User: Here is the target, a putative nucleic acid-binding PIN-domain protein from Archaea: MEIADTTVISNFTLINRLDILANTIKLCTTEEVIEELKACAEKGILMFEFDVDIKIISMDDEERLAFLKLTEKFGRGEASCLAIGMHRKVSILTDDFDARRFAQRTGIPVSGTIGVLVNAVDRGIISKEEGNELLNRMIEKGFYSPFETLDQLLL

And the starting minibinder, 85 residues long: MSAEEIIELIKKANESKSSEDMKKLFDALKGIGELSEEDLDEVLKFILETNGYRNLASFAIANYDPEYMPTFFAVRDLLREYLKR

In silico complex, binder last:
Amino acid sequence: MEIADTTVISNFTLINRLDILANTIKLCTTEEVIEELKACAEKGILMFEFDVDIKIISMDDEERLAFLKLTEKFGRGEASCLAIGMHRKVSILTDDFDARRFAQRTGIPVSGTIGVLVNAVDRGIISKEEGNELLNRMIEKGFYSPFETLDQLLL
Amino acid sequence: MSAEEIIELIKKANESKSSEDMKKLFDALKGIGELSEEDLDEVLKFILETNGYRNLASFAIANYDPEYMPTFFAVRDLLREYLKR
């Protein structure tokens, strides 16, 4: 299972392809991420009503203590994912630069939207052409990507 | 470094998923072009059989680190050549 934060889920939601994320990984998230996605939906920023199965994970007491400290630097969704990743041997998905650096420094397995797209193409869930089209649409919606195409990252 | 030594680093990095083990693996892979043809084929085959490429890509992409991206591309190119055979 992999725990996706608001940045990754919103990238796929904004282009109406949350199905790709859900089909590529065993998708989990947190109550805090769901709260953030609902708040975005209430503001009309995105539509959060897609019919995909997402397992929602609740923090235990130790994770919640770590979470509270992490909210001093990270948003609540990011902090919840990091807190769970610290205490469980599970990967997190985030596109936030600071969250990714923190995860790497503390040994939390981390990936992001580009990693999901590369994985989906590599497994044949989508074609390379479709993967690049999805990436372009995400960039148009504000995703800051260091790559304009997936081609460099594929075998 | 031998194919056996690099393969042990791949196994350890795949199991631990730690940044430290991935850095050790990438440092060793900087010398991949110096391997004998036989050792190189053994390493490339192991990467493909264990989903090692996906893990290498994930680490290199995570920070887009200029220290490790050239090594990732070198391994990618070698794997592309291997798959043509």

Where do they meet?

Reply: The binder's helices 4 and 5 cover a site running from target Arg100 and Gln104, past Ile114, Asn119 and Asp122, to the C-terminal Leu153, Leu154 and Leu155. The structures and the effect of every mutation are inferred by computation, not measured. Each step is compared with the baseline, the best design so far.

User: What happens with Ala62Gly in helix 4 and Arg80Lys in helix 5?

Reply: The pair comes out behind in the prediction and is dropped. In the baseline, Ala62's backbone hydrogen-bonds to target Arg100, while Arg80 bonds to the backbone of target Asp151 and Leu154. The variant has no reliable pose. Glycine may loosen the helix, or lysine may fail to bridge those backbone groups.

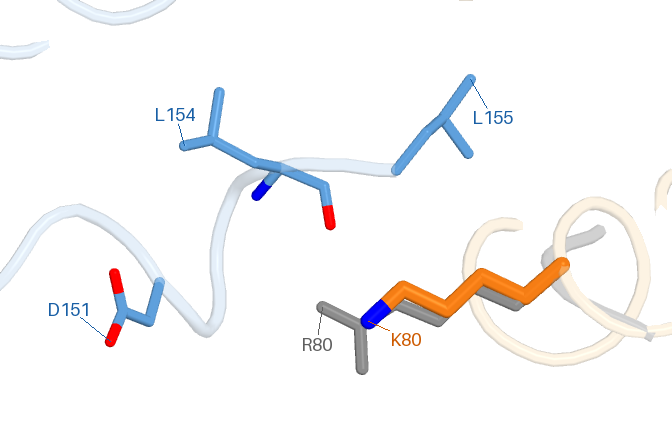
Arg80Lys beside target Asp151, Leu154 and Leu155, with the old side chain gray, the new one orange and target residues blue. In every panel, a dashed line is a polar contact in that particular model; the description keeps to bonds found in a majority of the models.

User: And Glu20Asp, in helix 2?

Reply: Predicted binding is essentially unchanged, so Glu20 stays. Neither acid makes a lasting contact with the target.

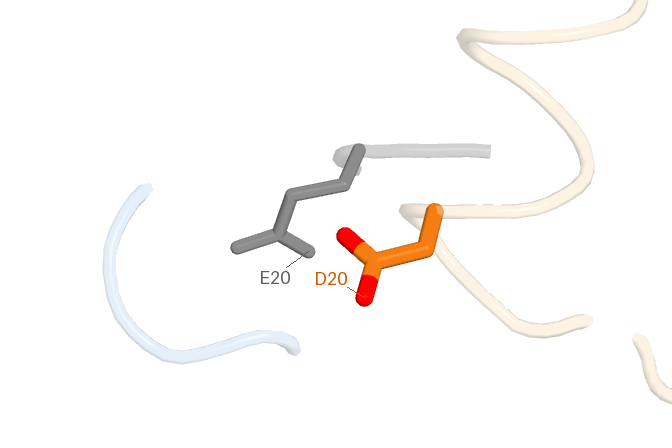
Glu20Asp, with no target residue near enough to draw.

User: What about Ser19Pro, Ile61Val and Tyr64Asp together?

Reply: The modelled interface improves greatly, making this the baseline. In helix 2, Ser19 only grazed target Gln104, whereas proline nestles against Gln104, Gly107 and Ile108. In helix 4, Val61 keeps target Ile114 and Leu153 and adds Phe147, though the backbone bond to Arg100 goes. Loop residue Asp64 gives up tyrosine's contacts with target Pro146 and Phe147. Better nonpolar packing may explain the gain, but no single mutation can take the credit.

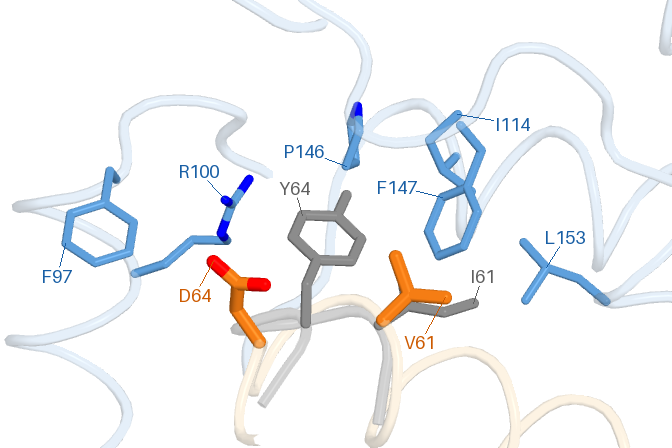
Ile61Val and Tyr64Asp with target Arg100, Ile114, Pro146, Phe147 and Leu153.

User: How do Tyr53Met, Arg80Leu and Leu83Lys fare?

Reply: They fall far behind in the prediction, with no dependable pose, and are discarded. All three positions hold the target's tail: Tyr53 in helix 4 and Arg80 hydrogen-bond to its backbone, and both join Leu83 in helix 5 against Leu155. Losing those side-chain bonds while putting a charge beside leucine plausibly undoes that grip.

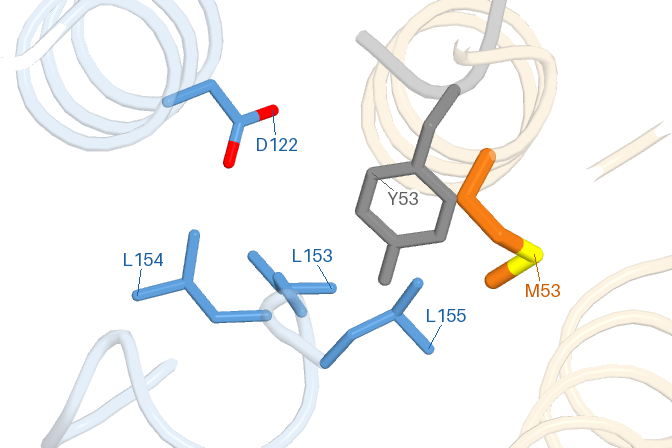
Tyr53Met near target Asp122, Leu153, Leu154 and Leu155.

User: Next are Tyr53Phe, Ser58Ile and Leu79Ala.

Reply: Predicted binding is improved, and all three carry forward. Phe53 loses the hydrogen bond to target Leu153 but still lies against Leu154 and Leu155. In helix 4, Ile58 trades serine's bond to target Ser111 for packing over Gly115, where the lack of a side chain leaves room. Ala79 in helix 5 mostly withdraws from target Leu155, which binder Leu48 now reaches. Nonpolar contact may be compensating for the lost bonds.

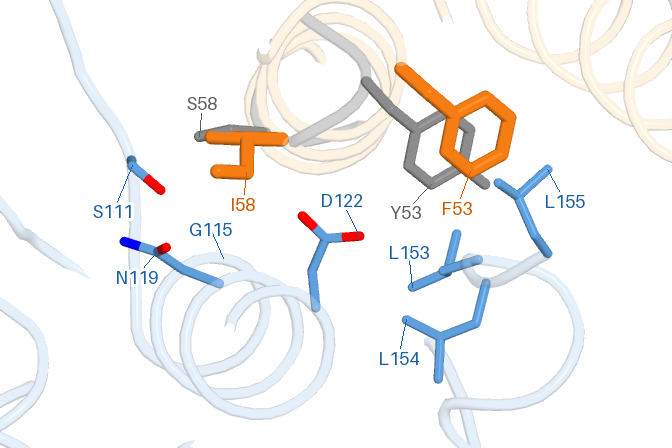
Tyr53Phe and Ser58Ile with target Ser111, Gly115 and Leu153 to Leu155.

User: What do Lys17Arg, Arg54His and Arg80Met do?

Reply: The modelled interface deteriorates sharply, so the baseline stands. Loop residue Lys17 only brushed target Pro109, but Arg54 in helix 4 formed a salt bridge with target Asp122. Histidine is shorter and mostly neutral, and methionine cannot donate Arg80's hydrogen bonds. Either loss could matter, though the pose is too uncertain to tell.

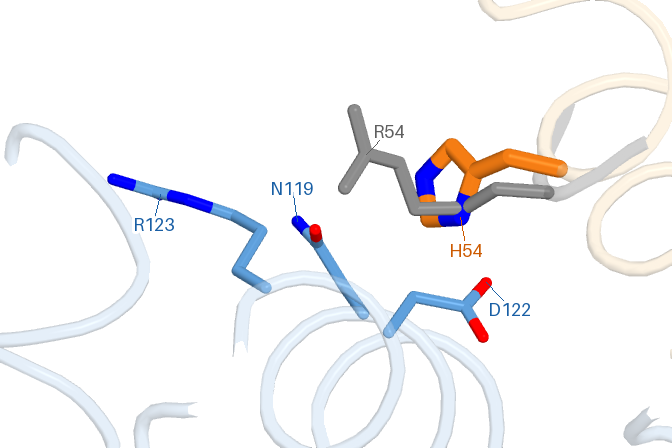
Arg54His beside target Asn119, Asp122 and Arg123.

User: And Ile58Lys, Asn63Ser and Ala74Arg?

Reply: Predicted binding is greatly reduced, and the set is dropped. No trustworthy pose emerges. Ile58 covered target Gly115, Asn63 in helix 4 rested on target Gln104, and Ala74 in helix 5 had no regular partner. Forcing a charge against Gly115 is one possible cause.

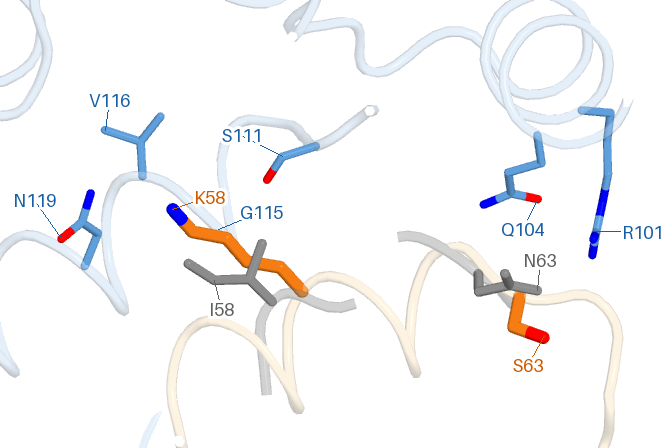
Ile58Lys and Asn63Ser laid onto the earlier pose, near target Gln104, Ser111 and Gly115.

User: What about Phe53Ile alone?

Reply: It comes out behind in the prediction, so Phe53 stays. Isoleucine keeps target Leu155 but loses Leu154, suggesting that the broad ring spans both leucines better than a short, branched chain.

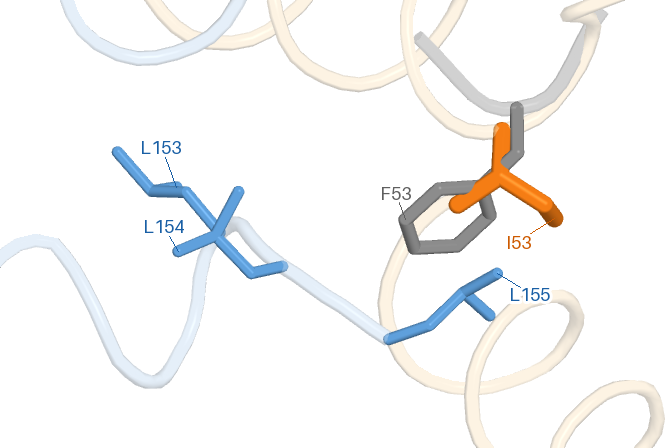
Phe53Ile against target Leu153, Leu154 and Leu155.

User: Then Lys23Arg, Phe53Asp and Ala79Met?

Reply: This set finishes far behind in the prediction and is not kept. Arg23 in helix 2 gains a bond to the backbone of target Gln104, which lysine hardly touched. Met79 reaches target Leu155 as binder Leu48 loses it. Asp53 gives up target Leu154 and puts a negative charge near Asp122, a likely penalty.

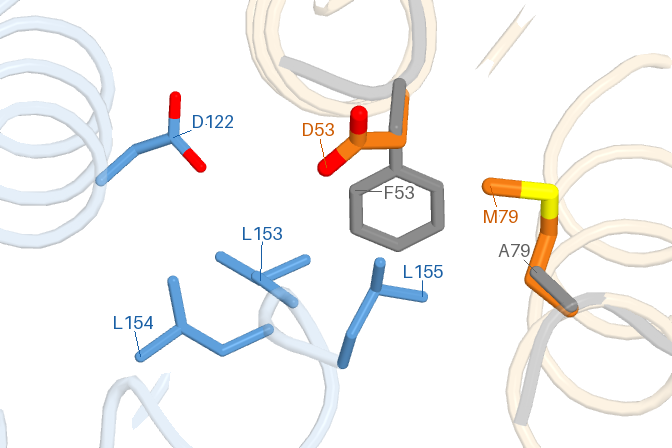
Phe53Asp and Ala79Met with target Asp122 and Leu153 to Leu155.

User: What if Lys23Arg is paired with Asp64Gln?

Reply: The modelled interface improves, and both join the baseline. Arg23 again bonds to target Gln104's backbone. Asp64 merely skimmed target Phe97, while the longer, neutral glutamine reaches Pro146. Either new contact could be responsible.

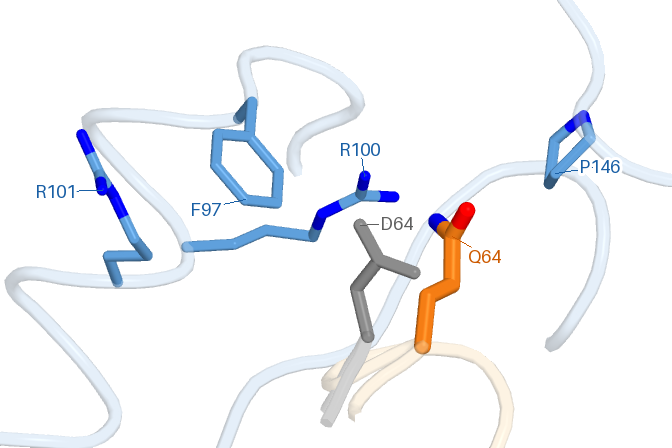
Asp64Gln near target Phe97, Arg100, Arg101 and Pro146.

User: And Asn63Ser by itself?

Reply: It comes out ahead in the prediction and is kept. Serine makes less contact with target Gln104, and binder Gln64 leaves target Pro146, so the contacts don't explain the gain. It does suggest that the earlier setback involving Ser63 came from its companion mutations.

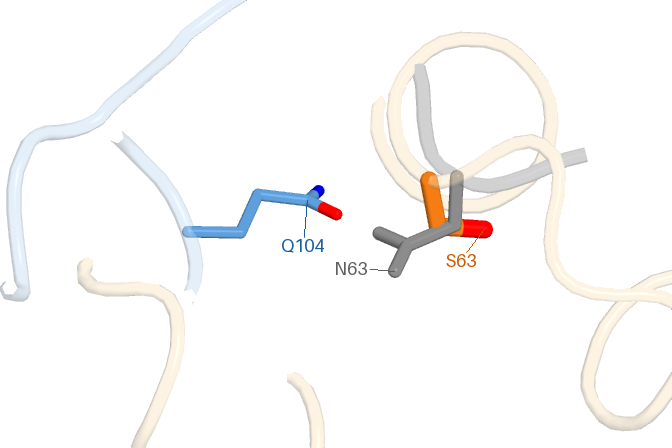
Asn63Ser beside target Gln104.

User: How about Ser16Thr, Lys17Gly and Arg80Leu?

Reply: Predicted binding is reduced, leaving the baseline as it is. Position 16 in helix 1 and neighboring 17 only graze target Pro109, before and after. Leu80 still touches target Leu155 but cannot bond to the backbone of Asp151 and Leu154. Binder Ala62, Gln64 and Arg76 gain contacts while Leu48, Ile58 and Leu83 lose theirs, perhaps because the binder shifts without its arginine anchor.

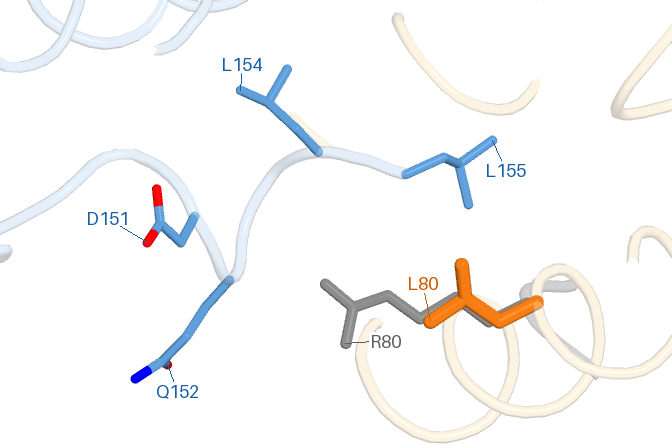
Arg80Leu with target Asp151, Gln152, Leu154 and Leu155.

User: What comes of Arg54Gln, Ser63Leu and Arg76Phe?

Reply: The modelled interface deteriorates badly, with no credible pose, and none is retained. Glutamine cannot form Arg54's salt bridge to target Asp122. Phenylalanine cannot replace the bond from Arg76, in helix 5, to target Gln152's backbone. Leucine adds bulk where serine only skirted target Gln104. Any of these could contribute.

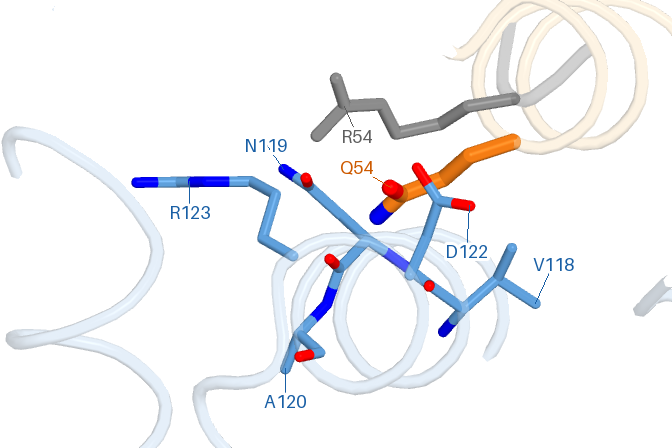
Arg54Gln laid onto the earlier pose, near target Asn119, Asp122 and Arg123.

User: And Pro19Ile, Gln64Ser and Arg80Trp?

Reply: They land far behind in the prediction and are set aside. Ile19 keeps target Gln104 and Gly107 but misses Ile108. Ser64 touches target Phe97, as glutamine does in the baseline. Trp80 lies against target Leu155 without arginine's backbone bonds, so bulk appears to be no substitute for them.

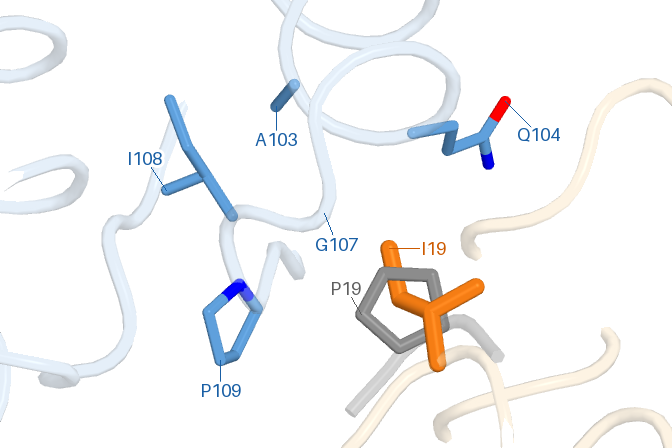
Pro19Ile beside target Gln104, Gly107 and Ile108.

User: What about Arg23Tyr, Phe53Val and Gln64Leu?

Reply: Predicted binding is reduced, so the baseline holds. Tyr23 loses the bond to target Gln104, and Leu64 simply keeps target Phe97. Val53, like isoleucine before it, reaches target Leu155 but not Leu154. Binder Arg80 also loses its bond to target Asp151, so a looser hold on the tail may be part of the cost.

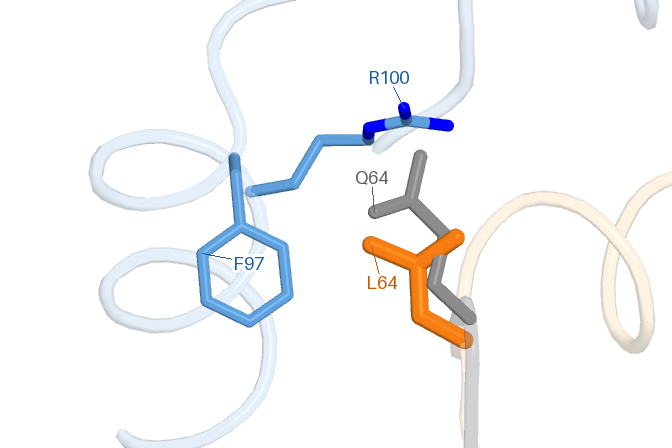
Gln64Leu near target Phe97 and Arg100.

User: And Glu67Lys, in helix 5?

Reply: The modelled interface improves, and this becomes the baseline. Neither side chain holds a contact with the target, but binder Ile58 now also meets target Ser111, and Gln64 bonds to target Phe97's backbone. The charge reversal may act indirectly, by settling the nearby loop.

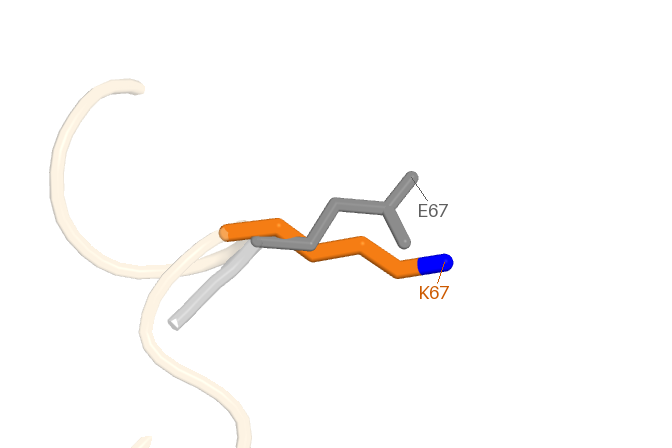
Glu67Lys, with no target residue within drawing range.

User: Which design is best overall?

Reply: That one, far ahead of the start in the prediction and with a confidently modelled interface. It carries Ser19Pro, Lys23Arg, Tyr53Phe, Ser58Ile, Ile61Val, Asn63Ser, Tyr64Gln, Glu67Lys and Leu79Ala.

Its sequence is: MSAEEIIELIKKANESKSPEDMRKLFDALKGIGELSEEDLDEVLKFILETNGFRNLAIFAVASQDPKYMPTFFAVRDLAREYLKR

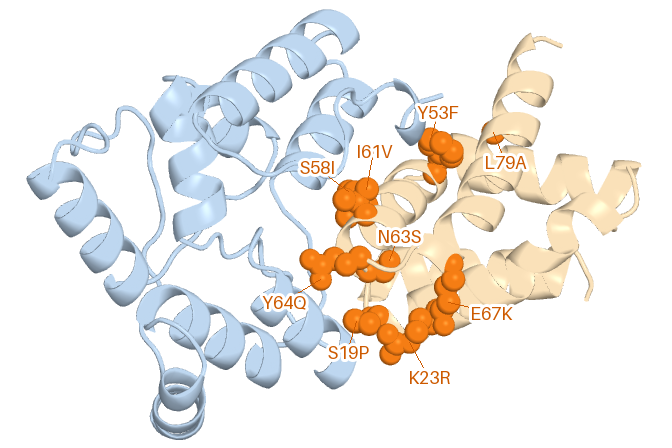
The final complex, with the target pale blue, the binder pale orange and side chains that differ from the start as orange spheres.

User: So what does this target want from a binder?

Reply: The predictions favor a nonpolar cradle for the target's C-terminal leucines, built from binder Leu48, Phe53, Phe72 and Leu83, with an aromatic ring at 53. Arginines supply the polar anchors: Arg76 and Arg80 bond to the tail's backbone, and Arg54 pairs with target Asp122. Every variant replacing one of them falls behind, although each carries other mutations too.

Elsewhere, the favored design has compact nonpolar side chains: Ile58 over target Gly115, Val61 against Ile114, Phe147 and Leu153, and Pro19 by Gly107 and Ile108. A small serine suits position 63, and a neutral glutamine at 64 meets target Phe97.

The predictions argue against short, branched or acidic side chains at 53, against giving up those arginines and, less certainly, against positive charges at 58 or 83.